# A minibinder for an angiopoietin-related protein 1-like target

The target, angiopoietin-related protein 1-like from Watersipora subatra, possibly a single domain of it: MLKTFGKANPEFLSSVYDCQELYDQGNRLSGVYQINPSRMAGEHFPVWCEFIDSHGWTVLQKRFNGYVDFLRNWTDYQTGFGDIDGEYWLGLEKIHALTSANTKLSIILKAANGAAESGIWQSFYINDSSDGYRLKISNDGYHGSLGAFCLDYHNGMKFSTPDHDQDHNADNCAQEYKGGWWYNSCLFVILNRVYDSNGLGGIMWSCNPNQFTESEMRVTRD

The starting binder, 64 residues long: MEPKVLKVVYNPATKILRVFYLDKRGKAKVQDLDLDVTSSEPQVTSFYDEETGVEVIVDFTVDL

In silico complex, binder last:
């Protein structure tokens, strides 16, 4: 029951910036909520909120079964795709609106053998479309088991899709690896690659030996 | 350009050294070496990039 007393209109109920604001208001049940990081009327959108460790985490990307196709074009990566209560990519425009130098990133990867690995970065944001949604990430205060070097290789790179090549390679990395990412020449990390027929190869983190099958990217702030 | 080592990571349980490097064309690559760095204390080792055939020098006397 998201509708409450007072100004009970779904559009007004989504005046909150992100899942951390929902946490601060007393929400503790993880699930789908409306947020509005731009704070402009009519700019609300649904997101999965994970309430854990005294934070509200806004989920940007989630994969666990391969039902949603991540081999998408530029427009789809800009606007988002998938099922908000399942697998999805939130969209670069929404991710840009949600992130700043004070935003924390958590990445959680799970392997088929039951191993779970994670990392937390204290600063993660992306620039707007005029700068190609350029990745900005810092390893200052990083902790986790994933190996921060591999994502750091992508720091400062623009986002690319198969139909919109912005990488630092003469070849089109997004066509080669079949997914949207912040390609360099080409990568040590990608979470958005198409899975093979065995549910493998969709998630690569070269600093870790596991074959990952599930991923979650999420952000919060203090 | 010459291949460039970006980072090495050693796993003492497996005795595998993982080398992150750029090949001669600037493409990001990973090579695992079966090398016990804790007992041999090597100063330099090398391997050949399979795709290009070019030798990659791993110099432990410098910071990476």
């Amino acid at each position: 029951m998201l509708k409450t007393f007072g100004k009970a209109n779904p559009e007004f109920l989504s005046s909150v910036y992100d899942c951390q604001e929902l946490y601060d208001q007393g929400n503790r049940l993880s699930g789908v909520y409306q947020i509005n990081p731009s704070r402009m009327a009519g700019e609300h959108f649904p997101v999965w909120c994970e309430f854990i460790d005294s934070h509200g985490w806004t989920v940007l990307q989630k994969r666990f079964n391969g039902y949603v196709d991540f081999l998408r074009n530029w427009t789809d990566y800009q606007t988002g795709f998938g099922d908000i209560d399942g697998e999805y990519w939130l969209g670069l425009e929404k991710i840009h609106a949600l992130t700043s130098a004070n935003t924390k990133l958590s990445i959680i990867l799970k392997a088929a053998n039951g191993a779970a690995e994670s990392g937390i970065w204290q600063s993660f944001y992306i620039n707007d479309s005029s700068d190609g949604y350029r990745l900005k990430i810092s390893n200052d205060g990083y902790h986790g088991s994933l190996g921060a070097f591999c994502l750091d290789y992508h720091n400062g790179m623009k986002f690319s899709t198969p139909d919109h090549d912005q990488d630092h390679n003469a070849d089109n990395c997004a066509q080669e690896y079949k997914g949207g990412w912040w390609y360099n020449s080409c990568l040590f990390v990608i979470l958005n690659r198409v899975y093979d027929s065995n549910g493998l190869g969709g998630i690569m983190w070269s600093c870790n030996p596991n074959q990952f099958t599930e991923s979650e990217m999420r952000v919060t702030r203090d | 350009m010459e291949p460039k080592v970006l980072k090495v990571v050693y796993n003492p349980a497996t005795k595998i050294l993982r080398v992150f490097y750029l090949d001669k064309r600037g493409k990001a690559k990973v090579q695992d070496l079966d090398l016990d760095v804790t007992s041999s204390e090597p100063q330099v080792t090398s391997f050949y990039d399979e795709e290009t055939g070019v030798e990659v020098i791993v110099d432990f006397t410098v910071d990476l």

The target site combines helical residues F149, C150 and Y153 with loop residues including S185, F188, S206 and C207. The binder covers it with L6 and K7 on strand 1, R18 and F20 on strand 2, and G26, A28 and V30 on strand 3.

Nothing here is measured: every structure and effect comes from a prediction model. Each mutant is made from, and compared with, the template, meaning the best design so far.

## An outer loop and strands 2 and 3

True or false: S39T strengthens predicted binding.

Prediction: False; binding is essentially unchanged. Neither serine nor threonine at this binder loop position keeps contact with the target. The template keeps S39.

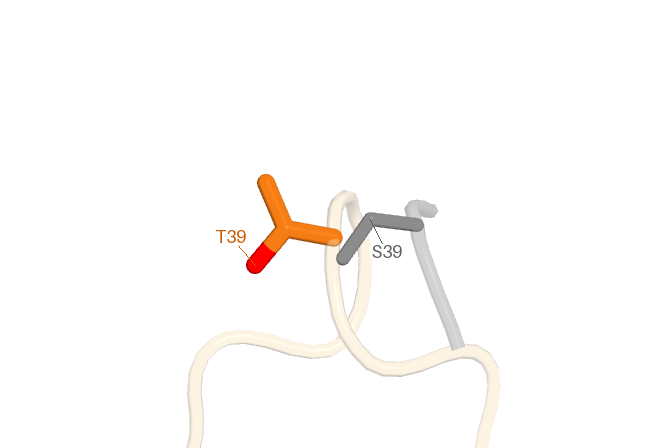
S39T, with no target residue close enough to draw; close-ups show old side chains gray, new ones orange and target residues blue. In every panel, a dashed line is a polar contact in that particular model; the description keeps to bonds found in a majority of the models.

Is K27R expected to bind better or worse than the template?

Prediction: Better. The binder's lysine only grazes target S185, whereas arginine forms a salt bridge with target E176. Its longer reach and broad guanidinium group probably suit that carboxylate. K27R joins the template.

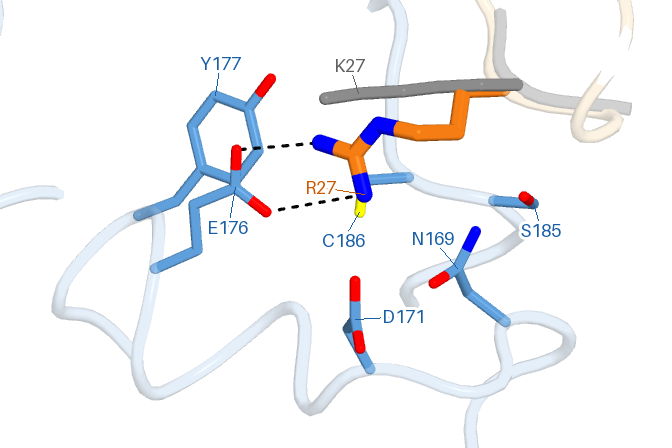
K27R beside target D171, E176 and S185.

Does F20R weaken or strengthen the modelled grip?

Prediction: It weakens it greatly. Binder F20 rests against target F149, C150, F188, S206 and C207, and with arginine the binder has no reliable placement. Burying a charge in this largely nonpolar patch is probably costly. F20 stays.

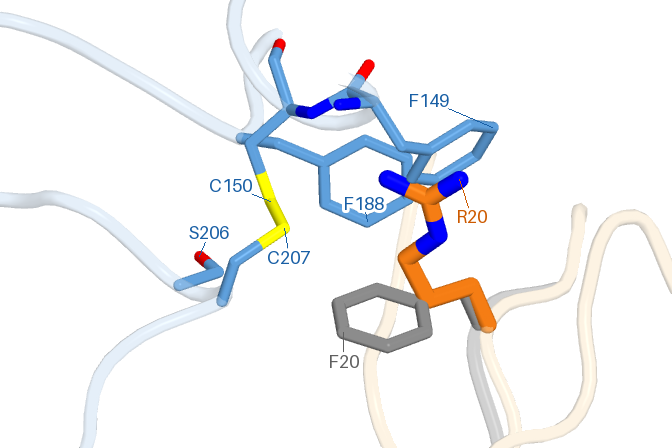
F20R laid onto the template's pose, with target F149, F188 and C207.

Does A28F do anything to predicted binding?

Prediction: Yes, it weakens it severely. Binder A28 nestles against target Y153 and F188 while its backbone hydrogen-bonds with that of S185. The mutant cannot be docked with confidence, suggesting that a ring is too bulky for so close an approach. A28 stays.

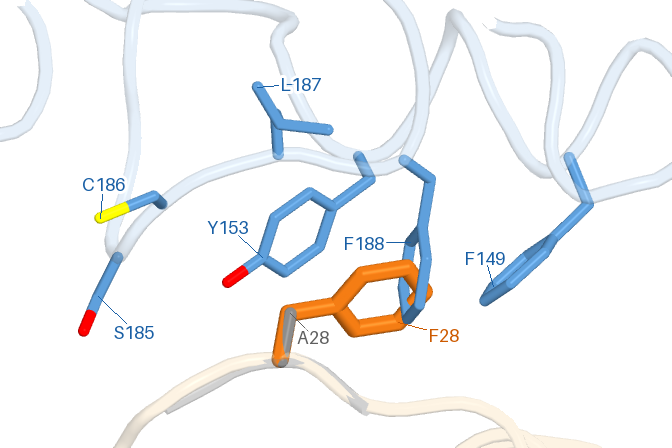
A28F laid onto the template's pose, with target Y153, S185 and F188.

How does predicted affinity change with Y21F/L22V?

Prediction: It falls steeply. On binder strand 2, either aromatic at 21 just brushes target F188, while valine at 22 loses leucine's faint touch on target Y153. These small differences do not explain the drop. Neither mutation is kept.

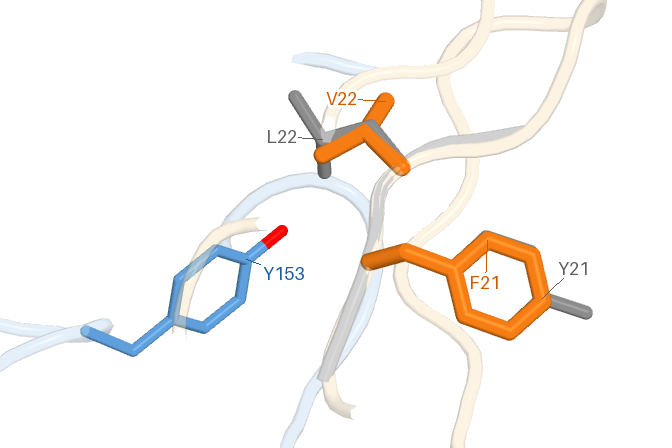
Y21F/L22V near target Y153.

What effect does R27I have on computed affinity?

Prediction: Affinity decreases sharply. The salt bridge to target E176 disappears, and isoleucine only skims target N169 and S185. A shorter, uncharged side chain seems a poor partner for this polar edge. R27 stays.

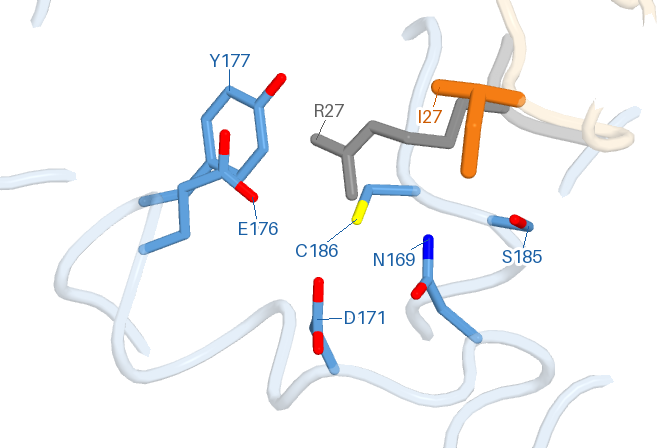
R27I beside target N169, E176 and S185.

True or false: Y21L/A28V strengthens predicted binding.

Prediction: False; binding gets much weaker, and no dependable pose emerges. In the template, Y21 grazes target F188 and A28 sits tight against target Y153, S185 and F188. Branched valine may crowd that spot, but losing the tyrosine could also matter. Both mutations are dropped.

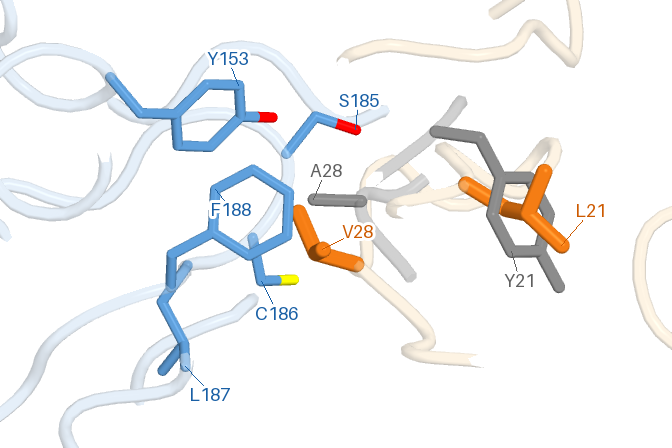
Y21L/A28V laid onto the template's pose, with target Y153, S185 and F188.

## Around target F149

Is F20L expected to bind better or worse than the template?

Prediction: Better. Leucine keeps the contacts with target F149, F188 and S206, giving up C150 and C207, and binder R18 gains a hydrogen bond to the backbone of target N208. A smaller hydrophobic side chain may let the strand settle more favorably. F20L joins the template.

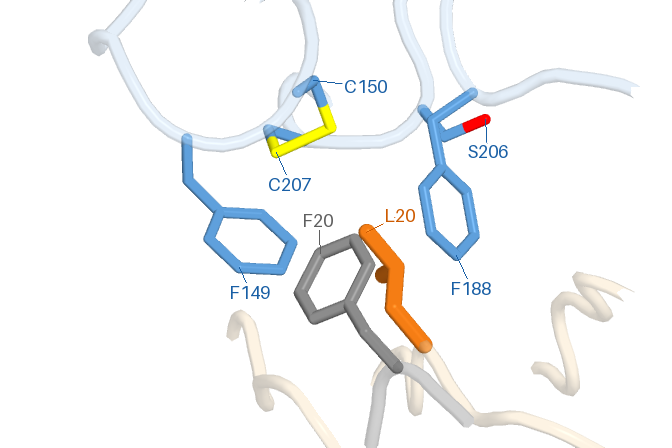
F20L among target F149, F188, S206 and C207.

Does K7E weaken or strengthen the modelled grip?

Prediction: Neither; the grip is about the same. Glutamate still lies against target F149 but loses lysine's contact with C207, while binder L6 picks up target Y153. Charge appears to matter little at this position. The mutation is not kept.

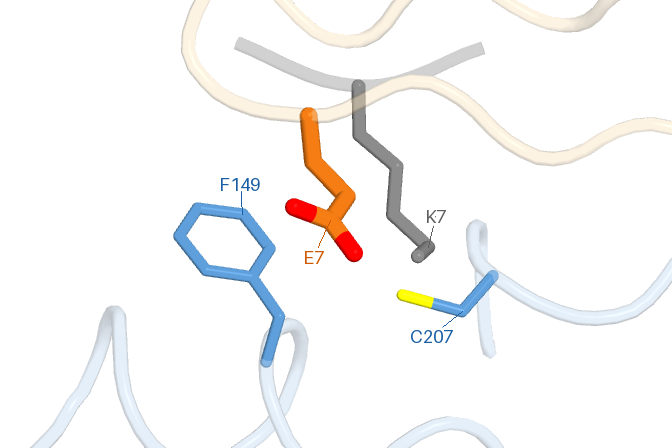
K7E beside target F149 and C207.

Does K7H/V54E do anything to predicted binding?

Prediction: Yes, it strengthens it. Histidine keeps target F149 and lets go of C207, and position 54, on binder strand 5, has no lasting target contact either way. Binder L6 gains target Y153, while R27 loses a salt bridge it makes with target D171 in the template. Histidine's ring may suit F149, but neither mutation is tested alone, so the credit stays with the pair. Both join the template.

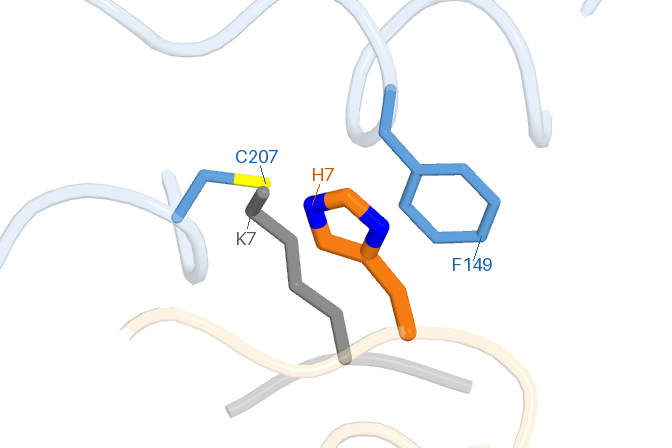
K7H, from K7H/V54E, beside target F149 and C207.

## The nonpolar patch and its polar edges

How does predicted affinity change with L22V/K29R?

Prediction: It holds steady. Valine again loses the faint touch on target Y153, and arginine at 29, like lysine, only brushes target F188. Tolerance of L22V here hints that Y21F drives the earlier Y21F/L22V loss, though the templates differ. Neither mutation is kept.

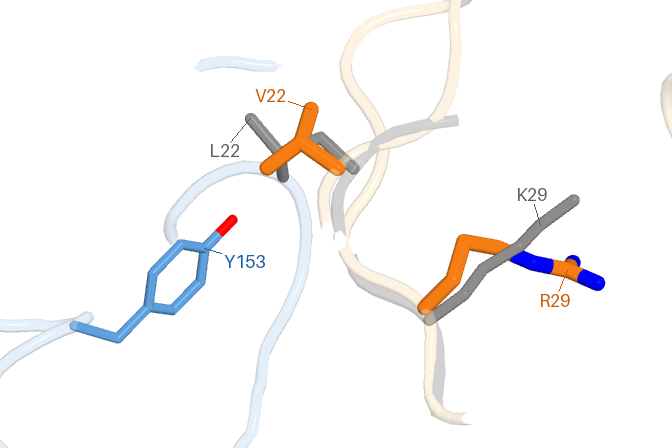
L22V/K29R near target Y153.

What effect does R18Q have on computed affinity?

Prediction: Affinity decreases greatly. Arginine hydrogen-bonds to the backbone of target S206 and N208, while the shorter glutamine reaches only S206. New salt bridges from binder R25 and R27 to target D171 do not compensate, which suggests that spanning this target loop matters. R18 stays.

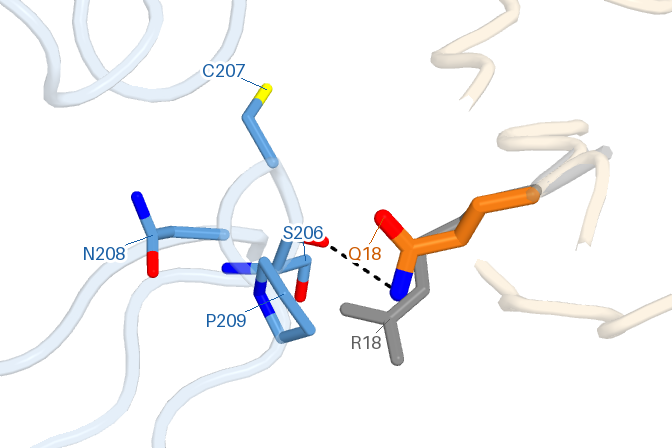
R18Q beside target S206, C207, N208 and P209.

True or false: H7Y/R27K strengthens predicted binding.

Prediction: False; binding gets weaker. Tyrosine keeps target F149 and adds C207, and binder L20 picks up target S206. Lysine, however, loses the bridge to target E176 and merely grazes N169 and S185. That loss is the likelier cause, since it reverses the helpful K27R. The template is unchanged.

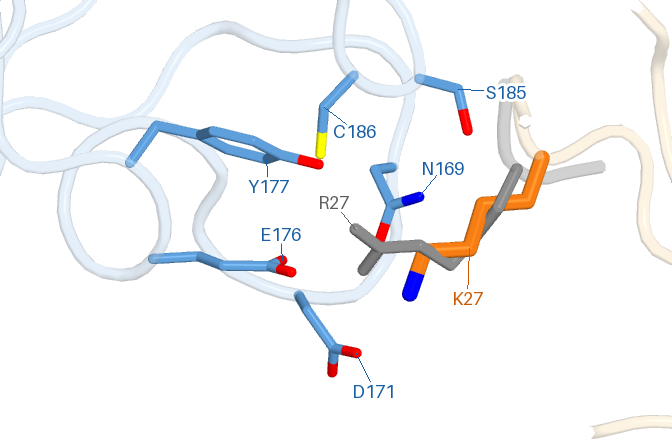
R27K, from H7Y/R27K, beside target N169, E176 and S185.

Is L20E expected to bind better or worse than the template?

Prediction: Far worse. Leucine lies against target F149 and F188, and with glutamate the model finds no convincing placement. Together with F20R, this suggests that the patch rejects charge of either sign. L20 stays.

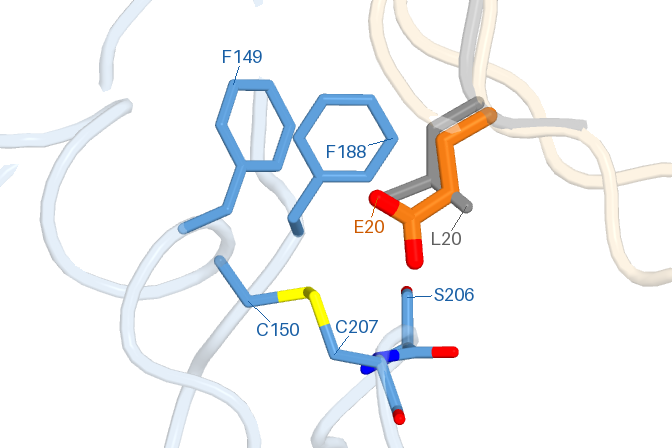
L20E laid onto the template's pose, with target F149 and F188.

Does L22R/A28S weaken or strengthen the modelled grip?

Prediction: Neither; the grip is essentially unchanged. Arginine at 22 loses the light contact with target Y153. Serine preserves alanine's contacts with target Y153, F188 and S185, and adds hydrogen bonds to the backbone of C186 and L187. It seems small enough to fit, although the extra bonds bring the pair no net gain. Neither mutation is kept.

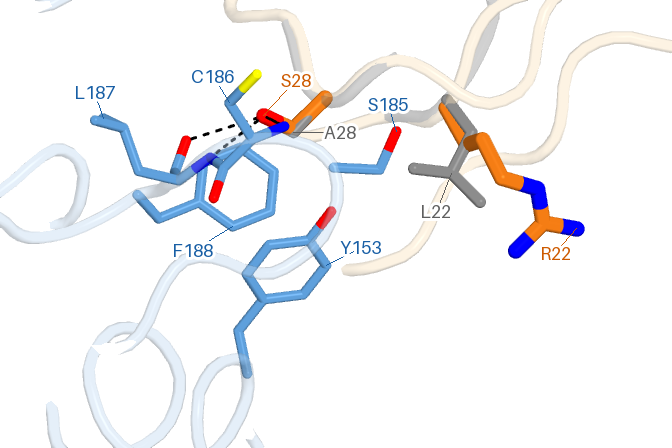
L22R/A28S with target Y153, S185, C186, L187 and F188.

## A binder loop and strand 1

Does E51D do anything to predicted binding?

Prediction: Not really, it is neutral. This binder loop residue keeps its charge and has no persistent target contact at either length. E51 stays.

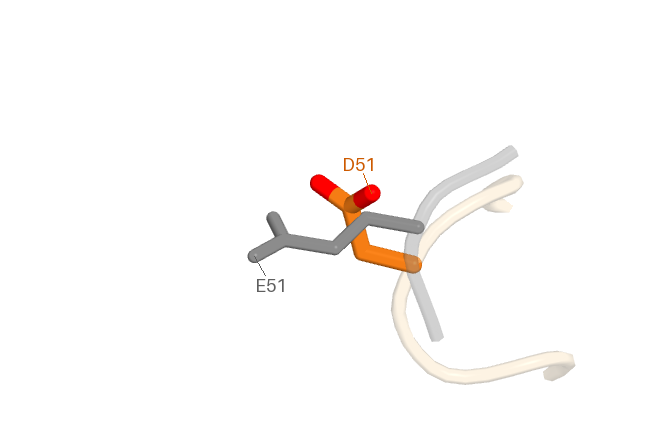
E51D, with no target residue close enough to draw.

How does predicted affinity change with V9I?

Prediction: It holds steady. Valine and isoleucine both lean on target C207, and the extra carbon finds no new partner. V9 stays.

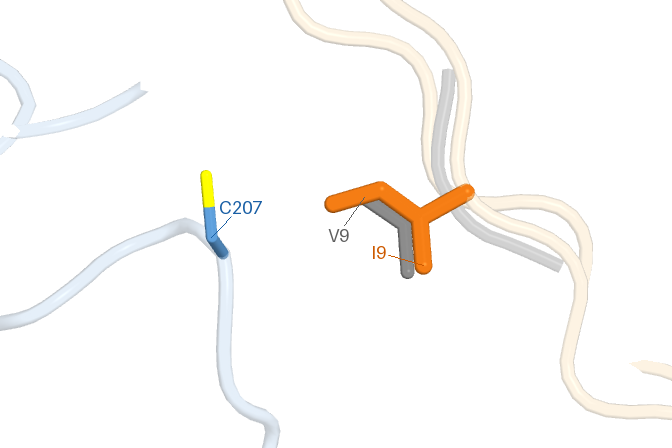
V9I beside target C207.

## The whole interface

The best design carries K7H/F20L/K27R/V54E. It is predicted to bind far better than the starting binder, and its interface is modelled with confidence.

Its sequence: MEPKVLHVVYNPATKILRVLYLDKRGRAKVQDLDLDVTSSEPQVTSFYDEETGEEVIVDFTVDL

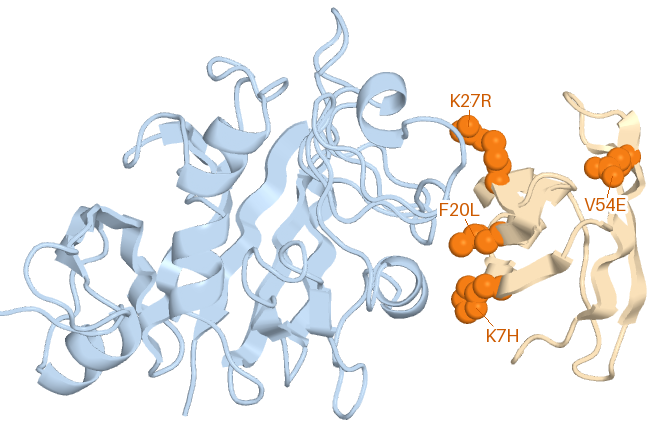
The final complex, target pale blue and binder pale orange, with side chains that differ from the start as orange spheres.

The predictions favor nonpolar cover for target F149, Y153 and F188, supplied by binder L6, L20, A28 and V30, with V9 on target C207. Position 20 does best with leucine, ahead of phenylalanine. Position 28 favors a small side chain, alanine or perhaps serine, where strand 3 hydrogen-bonds to target S185 through the backbones of G26 and A28.

At the edges they favor two arginines: R18 for the backbone of target S206 and N208, and R27 for target E176. Position 7, against target F149, is more permissive, with histidine favored in combination with E54. Binder positions 9, 22, 29, 39 and 51 appear to tolerate the changes tried.

They argue against charge at 20, bulk at 28 and replacing either arginine. Y21 is also best left alone, since both double mutants that change it fare much worse, though its own role remains unresolved.